The target is a DUF2024 domain-containing protein from Alteromonadales.

Here is its sequence: MQIHIYDTHVHTASGQYIHFDVLVNSDNVNQVDRYAKQYLASLGIQIDSIKQSRCNFCHSEAANPEVQNNITNHGHSIIRL

And here is our starting antibody Fv, with VH and VL each numbered sequentially: VH: QVQLQESGPGLVKPSETLSLTCTVSGFFDYFYGYHWVRQAPGKGLEWLGVIYASGSKNYNTPFTSRLTISVDTSKNQFSLKLSSVTAADTAVYYCARSRHFPLDHWGQGTLVTVSS VL: EIVLTQSPDFQSVTPKEKVTITCRASQSVDFYLHWYQQKPDQSPKLLIKHASVLQSGIPSRFSGSGSGTDFTLTINSLEAEDAATYYCQQSDDKPSTFGQGTKLEIK

In silico complex, binder last:
């Protein structure tokens, strides 16, 4: 399974910095922003508390088994940095 | 802890190909970028390019016609070939690793001298 | 290509002083600006990532600030071991580029 890695940086108004990857297959590249927001919500970070954010395609790889399971089950995988 | 070590000839003749290998000890992960950076004696740092385990790569623009970076994940190695070298290519060559810039792990560097 | 211009090129400094090094980008690099320290005959060492995030294991006397085009590395009470050359690097646009360097010497 080929995966696409999106490098995501978030700065909050309170001064938090959150850095994570969003990993998707080709079917879900248009969902990356939604998945990033879901992850931030799971950390208790609301959209209106975001001062600045960026999410850019980095490169593509072959999924390892753990990432493949996450994508099969949830449409994406997250790696916090 | 990951460690990177450059290897290859320290002397290369003008017009020939400079060839270096970086051996990566420890964990060789799909998600890291593997970079070459050089530094001419007494000068600053110059980024040459990056390769990923998939073979995906990006080169610094002036080098696109002369530079080849390749990876062999089975040997935990990536390599640099720079063709048609001149004295201007004399430098310390570093290999380095990143998770989306910056470069957080560096090899020791190896001096390559281009001379007749 | 994005040009990074550091200031000053060279500074001779006294221990315990506060030291400020600047890096200016020819166009916005957002927060994709990193700082490295390089001692003589050594590899560069990452200090600050993404303008202001201190790398693990780096002393808290080092700090970074700025965004867009203007960035600052601050050493708040210089120690003798901080004598080195300091480089900024942008990773916002390809190719990634470095500043020309700032050399700090201890008086």
């Amino acid at each position: 399974m080929q995966i696409h890695i999106y490098d995501t940086h978030v700065h909050t108004a309170s001064g938090q910095y959150i850095h994570f990857d969003v990993l998707v297959n080709s079917d879900n590249v248009n969902q990356v922003d939604r998945y990033a927001k879901q992850y931030l919500a799971s950390l208790g970070i609301q959209i209106d508390s975001i001062k600045q954010s960026r999410c850019n395609f980095c490169h593509s790889e072959a999924a390892n088994p753990e990432v493949q399971n996450n994508i099969t089950n949830h449409g994406h995988s997250i790696i916090r940095l | 802890q990951v460690q990177l070590q450059e290897s290859g000839p320290g002397l290369v003749k003008p017009s020939e190909t400079l060839s270096l290998t970086c051996t990566v000890s420890g964990f060789f992960d799909y998600f890291y970028g593997y970079h070459w950076v050089r530094q001419a004696p007494g000068k600053g740092l110059e980024w040459l390019g990056v390769i990923y385990a998939s073979g995906s790569k990006n080169y610094n623009t002036p080098f696109t016609s002369r530079l080849t970076i390749s990876v062999d994940t089975s040997k935990n190695q990536f390599s640099l070939k720079l063709s048609s070298v001149t004295a201007a290519d004399t430098a310390v060559y570093y290999c380095a690793r990143s998770r989306h810039f910056p470069l957080d792990h560096w090899g020791q560097g190896t001096l390559v001298t281009v001379s007749s | 290509e994005i040009v990074l211009t550091q200031s000053p090129d060279f500074q001779s400094v006294t221990p315990k002083e506060k030291v400020t090094i600047t890096c200016r980008a020819s166009q916005s690099v957002d927060f994709y600006l990193h700082w490295y320290q390089q001692k003589p005959d050594q590899s560069p060492k990452l200090l600050i990532k993404h303008a202001s995030v201190l790398q693990s294991g780096i002393p808290s006397r080092f700090s970074g600030s700025g965004s867009g085009t203007d960035f600052t590395l601050t050493i708040n009470s210089l120690e003798a071991e901080d004598a080195a050359t300091y480089y900024c690097q942008q990773s916002d646009d390809k190719p990634s580029t470095f500043g020309q360097g700032t050399k700090l010497e201890i008086k």

Every structure and binding outcome we discuss is computed, and none has been measured.

We begin by assessing VH Tyr52 to Arg, VH Arg99 to Trp, VL Val29 to Thr and VL Asp92 to Ala. The binder is predicted to fall far short of the reference, our best design so far, which for now is the starting one. In that design, VH Tyr52 rests against the target's Cys58 and His59, while VH Arg99 and VL Asp92 form salt bridges with target Asp21 and Arg54. Removing those charges could be costly, but the variant has no reliable pose to inspect.

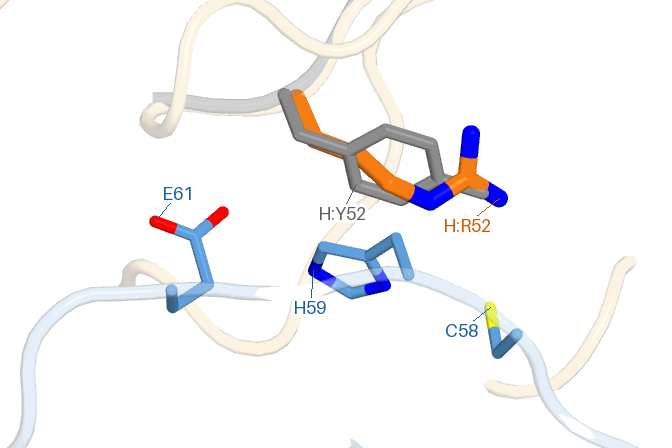
VH Tyr52 to Arg is overlaid on the earlier pose near target Cys58, His59 and Glu61, with the old side chain gray, the new one orange and target residues blue. The close-ups each come from a single predicted structure, whose polar contacts are dashed; a bond that most other predictions lack is treated as absent in the text.

Let's talk about VH Tyr30 to Phe, VL Phe31 to His and VL Tyr32 to Leu. Together they help predicted binding, and this becomes the reference. VH Tyr30 lay against target Glu61 and Asn64. Phe keeps those contacts, adds the target's Ile3, Ile5, Leu23 and Val67, and makes a backbone hydrogen bond to its His59. Shedding the hydroxyl plausibly suits this hydrophobic patch, though we can't separate the edits. Meanwhile, VH Phe31 gives up target Ile5 and Leu23, VL His31 retains only target His11, and VL Leu32 still meets target His9 and Arg54.

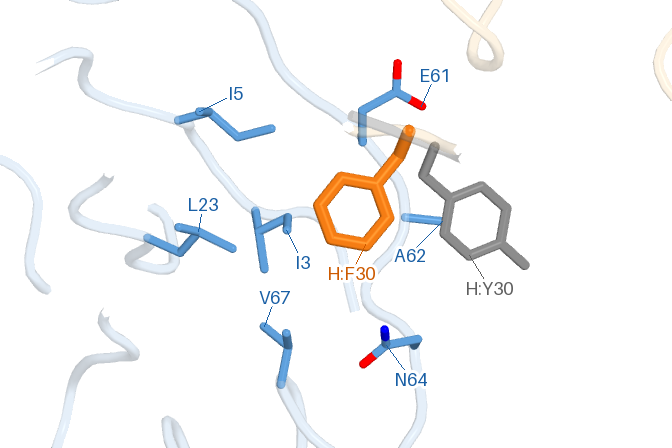
VH Tyr30 to Phe is shown with target Ile3, Ile5, Leu23, Glu61, Asn64 and Val67.

Against the target, combining VH Phe31 to Ile, VH Tyr52 to Ser, VL Leu32 to Val and VL Asp92 to Glu makes for a far worse predicted binder. The side chains that touched target Ile79, Cys58, His59 and His9 all shrink, and the acid paired with target Arg54 lengthens. Lost packing is a reasonable guess, but the binder can't be placed with confidence.

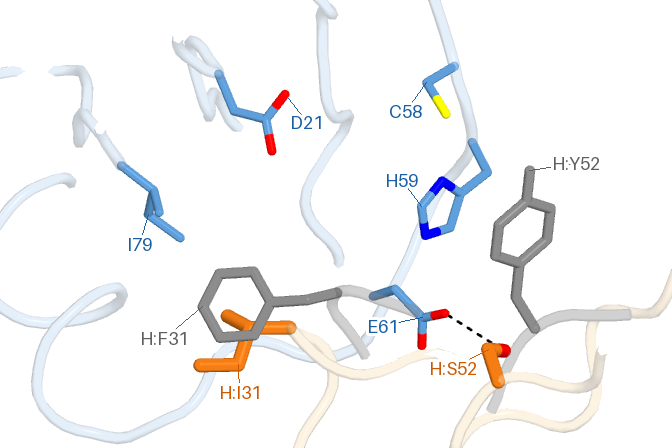
VH Tyr52 to Ser and VH Phe31 to Ile appear with target Cys58, His59 and Ile79.

With VH Tyr52 to Phe and VL Leu32 to Ile, the binder is expected to hold the target less firmly. VH Phe52 keeps target His59 but loses Cys58, and VL Ile32 keeps target His9 but loses Arg54. So even a missing hydroxyl or a shifted branch may loosen the fit.

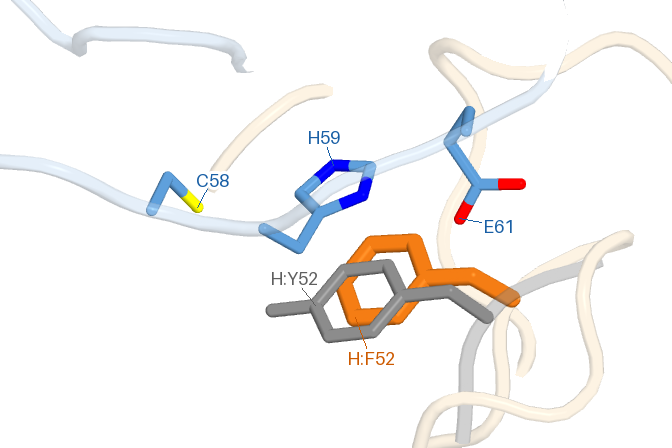
VH Tyr52 to Phe is drawn beside target Cys58, His59 and Glu61.

If we give the binder VH Ser54 to Lys, VH Ser56 to Asn and VL Asp30 to Gln, it is predicted to bind far worse. In the reference, VH Ser54 hydrogen-bonds to the target's Glu61 and Ser60 backbone, and VL Asp30 pairs with target Arg54. Lysine may be too long for that niche, and glutamine lacks the charge for a salt bridge. No dependable pose emerges to check either idea.

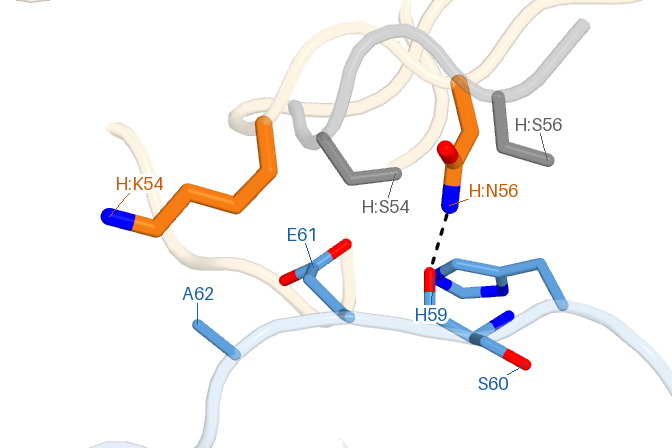
VH Ser54 to Lys and VH Ser56 to Asn appear with target His59, Ser60 and Glu61.

Next we assess VH Ser54 to His and VH Ser56 to Gln, and the modelled binder greatly underperforms the reference. Its placement is uncertain, but both edits lie in CDR-H2. Since VH Ser56 only grazes the target, I suspect the bigger problem is putting a ring where VH Ser54 made its close hydrogen bonds.

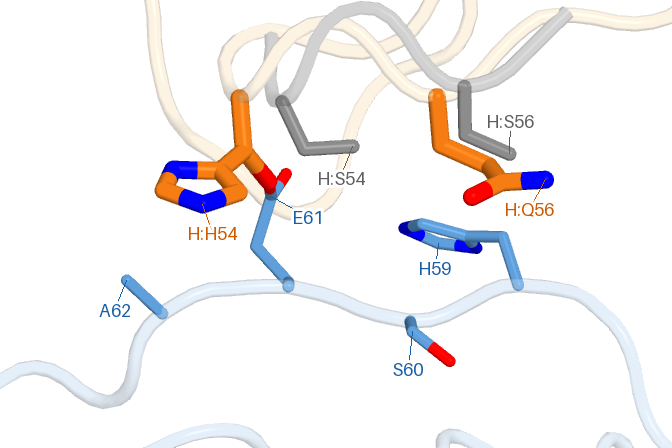
VH Ser54 to His and VH Ser56 to Gln are shown near target His59, Ser60 and Glu61.

Let's turn to VH Tyr52 to His, VL Asp30 to Asn and VL Leu32 to Thr. They hurt predicted binding badly, leaving no convincing pose. Asparagine has aspartate's shape but not its charge, so it can't keep the salt bridge to target Arg54. The other edits put smaller, more polar groups where the binder leaned on target Cys58, His59 and His9. Any of these could contribute.

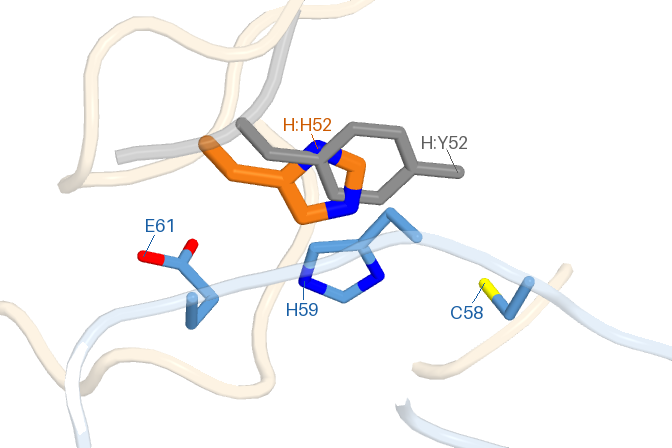
VH Tyr52 to His is shown with target Cys58, His59 and Glu61.

Pairing VH Phe31 to Leu with VL Asp30 to Glu makes for a better predicted binder, and we carry both forward in the new reference. VH Leu31 covers target Ile79 as the ring did. VL Glu30 keeps the salt bridge to target Arg54 and now lies against target Gln52, whose hydrogen bond passes to VL His31. The longer acid may arrange this polar corner better, though the leucine could matter too. VH Phe30 loses touch with target Leu23 along the way.

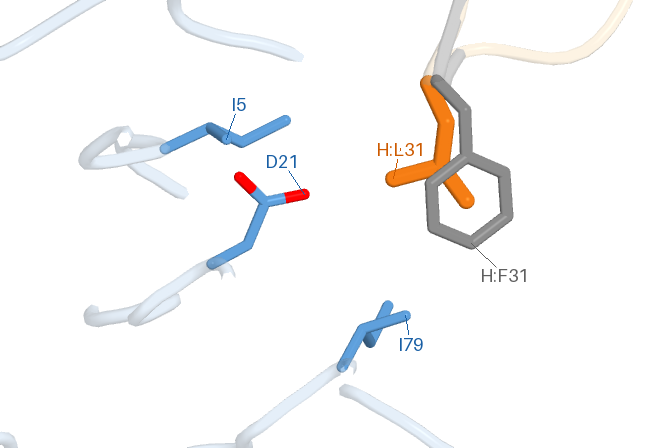
VH Phe31 to Leu appears with target Ile5, Asp21 and Ile79.

With VH Asp29 to Ser, VH Arg99 to Val and VL His31 to Phe, the computed grip on the target is weaker. VH Val99 still touches target Leu81 but forfeits the salt bridge to Asp21. VL Phe31 spreads over the target's His9, His11, Gln52, Ser53 and Arg54, yet loses histidine's hydrogen bond, and VH Phe30 slips off target Ile3 and Asn64. The added packing apparently doesn't repay those losses.

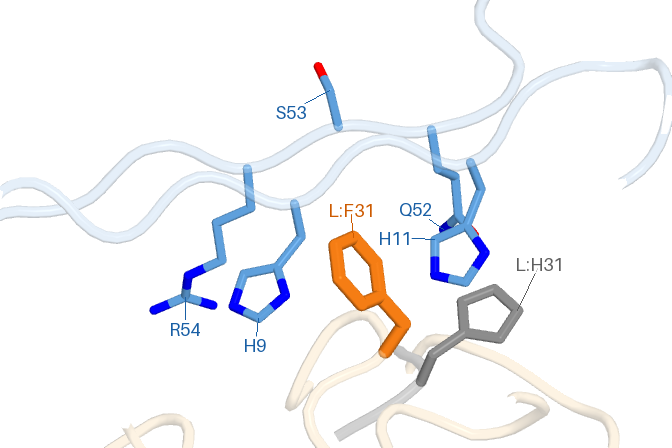
VL His31 to Phe is drawn among target His9, His11, Gln52, Ser53 and Arg54.

Give the binder VH Leu31 to Tyr, VH Arg99 to Met, VH His100 to Asn and VL Asp92 to Tyr, and it is expected to bind far worse. We lose the charged partners of target Asp21 and Arg54, along with the histidine that sat against target Asp7, Asp21 and Cys58. That is a plausible cause, although we have no trustworthy structure of the variant.

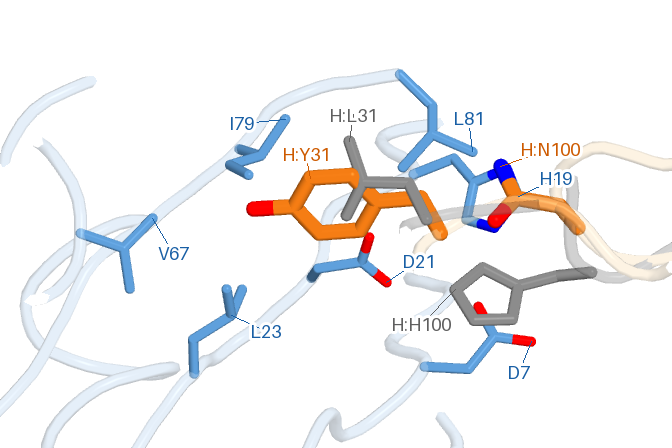
VH Leu31 to Tyr and VH His100 to Asn are overlaid on the earlier pose near target Asp7, Asp21 and Ile79.

When we assess VH Asp29 to Ser and VL Gln55 to Glu, the binder is predicted to underperform the reference. Neither position touches the target consistently, before or after. Elsewhere, VH Phe30 regains target Leu23 and VH Ala53 gains a backbone hydrogen bond to target Glu61, so the contacts don't explain this result.

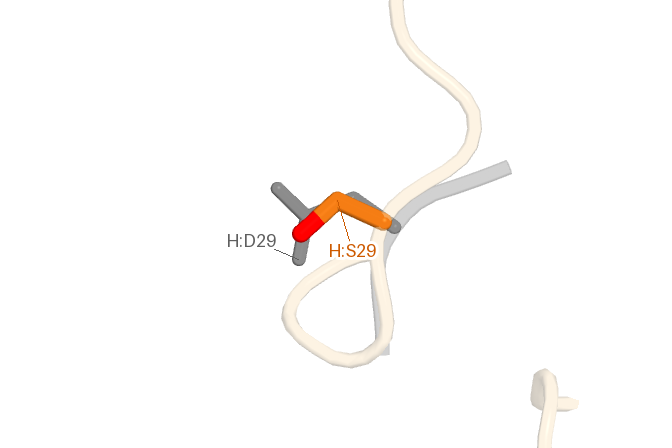
VH Asp29 to Ser is shown, with no target residue close enough to draw.

Let's consider VH Tyr52 to Leu, VH Ser54 to Leu and VH Ser56 to Asn. They hurt modelled binding severely, and no clear pose emerges. The ring against target His59 is gone, and leucine can't supply serine's side-chain hydrogen bonds around target Ser60 and Glu61. Hydrophobic bulk seems a poor substitute along this strand.

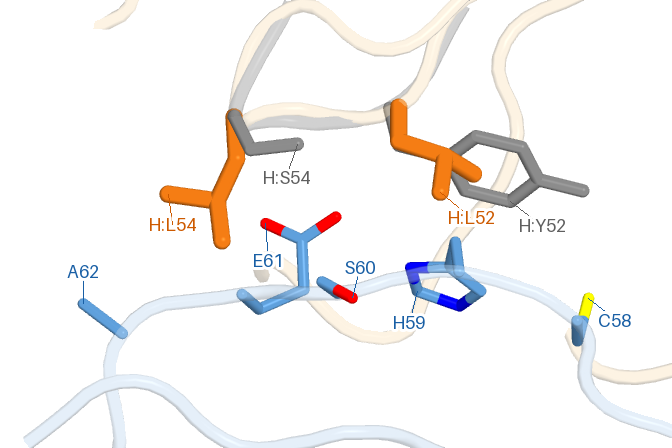
VH Ser54 to Leu and VH Tyr52 to Leu are overlaid on the earlier pose beside target Cys58 through Ala62.

Against the target, VH Phe30 to Asn, VH Tyr52 to Leu, VH His100 to Arg and VL His31 to Leu make for a much poorer predicted binder. Asparagine is an unlikely match for target Ile3 and Ile5. Arginine complements target Asp7 and Asp21 in charge, but may not fit where histidine did. With the pose unresolved, we can't apportion the blame.

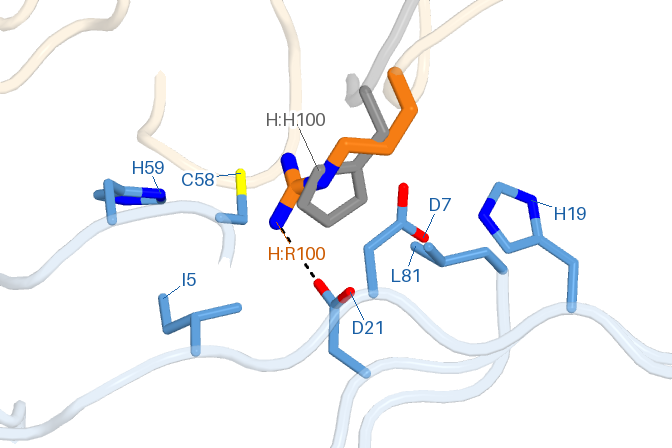
VH His100 to Arg appears with target Asp7, His19, Asp21 and Cys58.

With VH Phe30 to Ile, VH Tyr52 to Leu, VH Ser56 to Asp and VL Asp92 to Lys, the predicted hold is far less firm. The rings that met target Ile3, Ile5 and His59 disappear, and a positive charge replaces an acid that paired with target Arg54. Repulsion and lost packing are both possible, though the binder's position is too uncertain to tell.

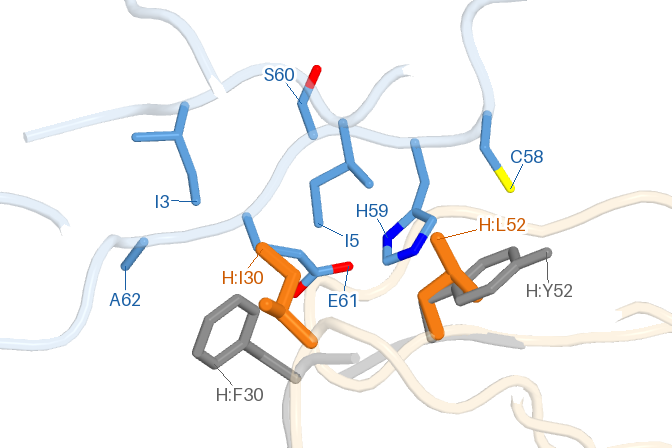
VH Phe30 to Ile and VH Tyr52 to Leu are overlaid on the earlier pose near target Ile3, Ile5, Cys58 and His59.

If the binder gets VH Ser98 to Ala, VH Phe101 to Met, VL Gln55 to Glu and VL Asp93 to Glu, it is predicted to bind better, and this becomes the reference. None of these positions makes lasting contact with the target, so the effect is presumably indirect. VH Phe30 recovers target Leu23, VH Tyr52 recovers target Cys58, and VH Arg99 adds a hydrogen bond to the backbone of target Ile79. Perhaps the edits flanking VH Arg99 and His100 help seat CDR-H3. Notice that VL Glu55 also appeared in a losing trial, so we can't credit it alone.

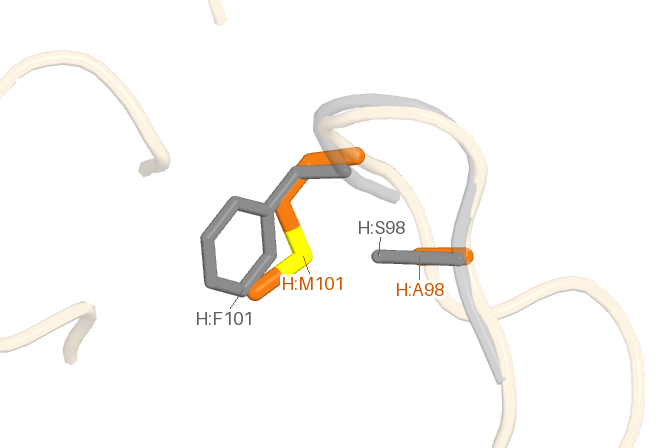
VH Ser98 to Ala and VH Phe101 to Met are shown, with no target residue near enough to draw.

Let's talk about VH Phe30 to Tyr, VL Glu30 to Asp and VL His31 to Phe. Restoring these starting residues greatly hurts predicted binding. VH Tyr30 loses target Ile3 and Leu23, again suggesting that a hydroxyl is unwelcome there. VL Asp30 keeps its salt bridge and VL Phe31 touches more of the target, but VL Asp92 loses a backbone hydrogen bond to target Arg54.

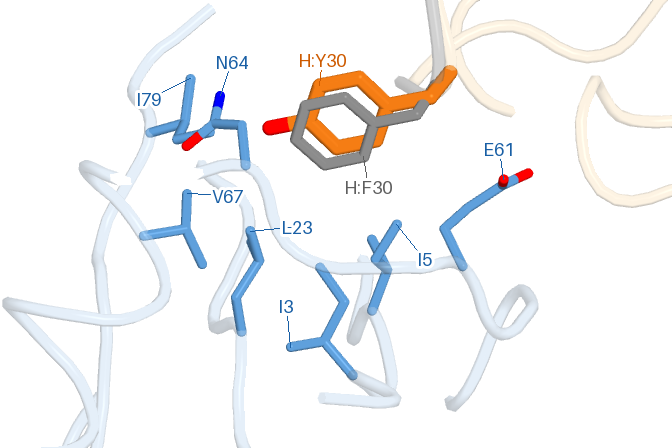
VH Phe30 to Tyr is drawn with target Ile3, Ile5, Leu23 and Glu61.

Combining VH Ser56 to Asp, VL Glu30 to Asp and VL His31 to Tyr makes for a worse predicted binder. VH Asp56 gains a hydrogen bond to the backbone of target Ser60, but VH Ser54 loses one to target Glu61. VL Tyr31 still meets target His11, while VL Asp30 leaves target Gln52 and VL Asp92 again loses its backbone bond to target Arg54. The new bond seems not to offset these losses.

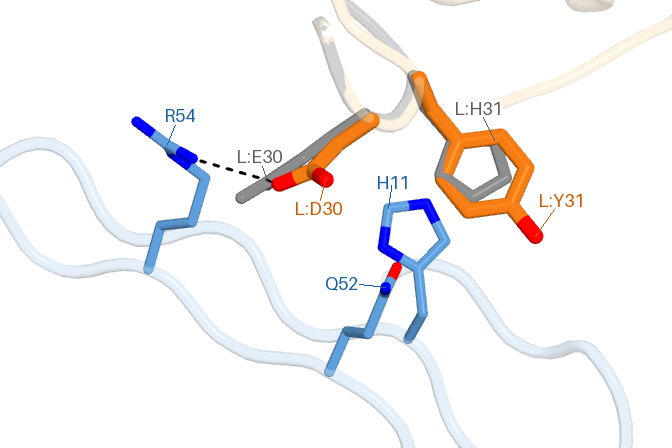
VL His31 to Tyr and VL Glu30 to Asp appear with target His11, Gln52 and Arg54.

Our best design therefore carries VH Phe30, Leu31, Ala98 and Met101, with VL Glu30, His31, Leu32, Glu55 and Glu93. It is predicted to bind far better than the start, with moderate confidence in the modelled interface.

Here is its sequence: VH: QVQLQESGPGLVKPSETLSLTCTVSGFFDFLYGYHWVRQAPGKGLEWLGVIYASGSKNYNTPFTSRLTISVDTSKNQFSLKLSSVTAADTAVYYCARARHMPLDHWGQGTLVTVSS VL: EIVLTQSPDFQSVTPKEKVTITCRASQSVEHLLHWYQQKPDQSPKLLIKHASVLESGIPSRFSGSGSGTDFTLTINSLEAEDAATYYCQQSDEKPSTFGQGTKLEIK

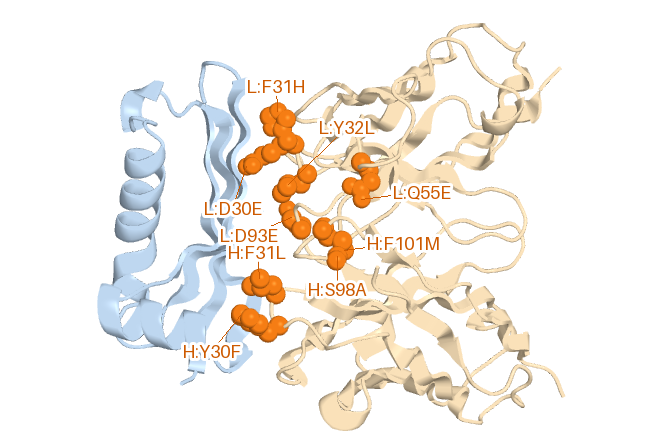
The whole final complex shows the target in pale blue, the binder in pale orange and the side chains that differ from the start as orange spheres.

So what does this target want? The edits always came in groups, so each preference is an inference. The predictions favor Phe at VH 30 for the target's Ile3, Ile5 and Leu23, with a hydrophobic neighbor such as VH Leu31 on target Ile79. Along the target strand from Cys58 to Glu61, they favor Tyr at VH 52 and a small, hydrogen-bonding Ser at VH 54.

They also favor matched polar partners: VH Arg99 and His100 for target Asp21, and acids at VL 30 and 92 for target Arg54, preferably Glu and Asp respectively. Beside those, VL His31 and Leu32 suit target His11 and Arg54, while VL His50, never edited, rests on target Tyr17.

And the predictions argue against enlarging VH Ser54, replacing VH Tyr52, putting polar groups on the hydrophobic patch, or removing or reversing the salt-bridging charges. They give us no reason to chase extra contact for its own sake, either: Phe at VL 31 touches more of the target than His does, yet each design that brings it back is predicted to bind worse.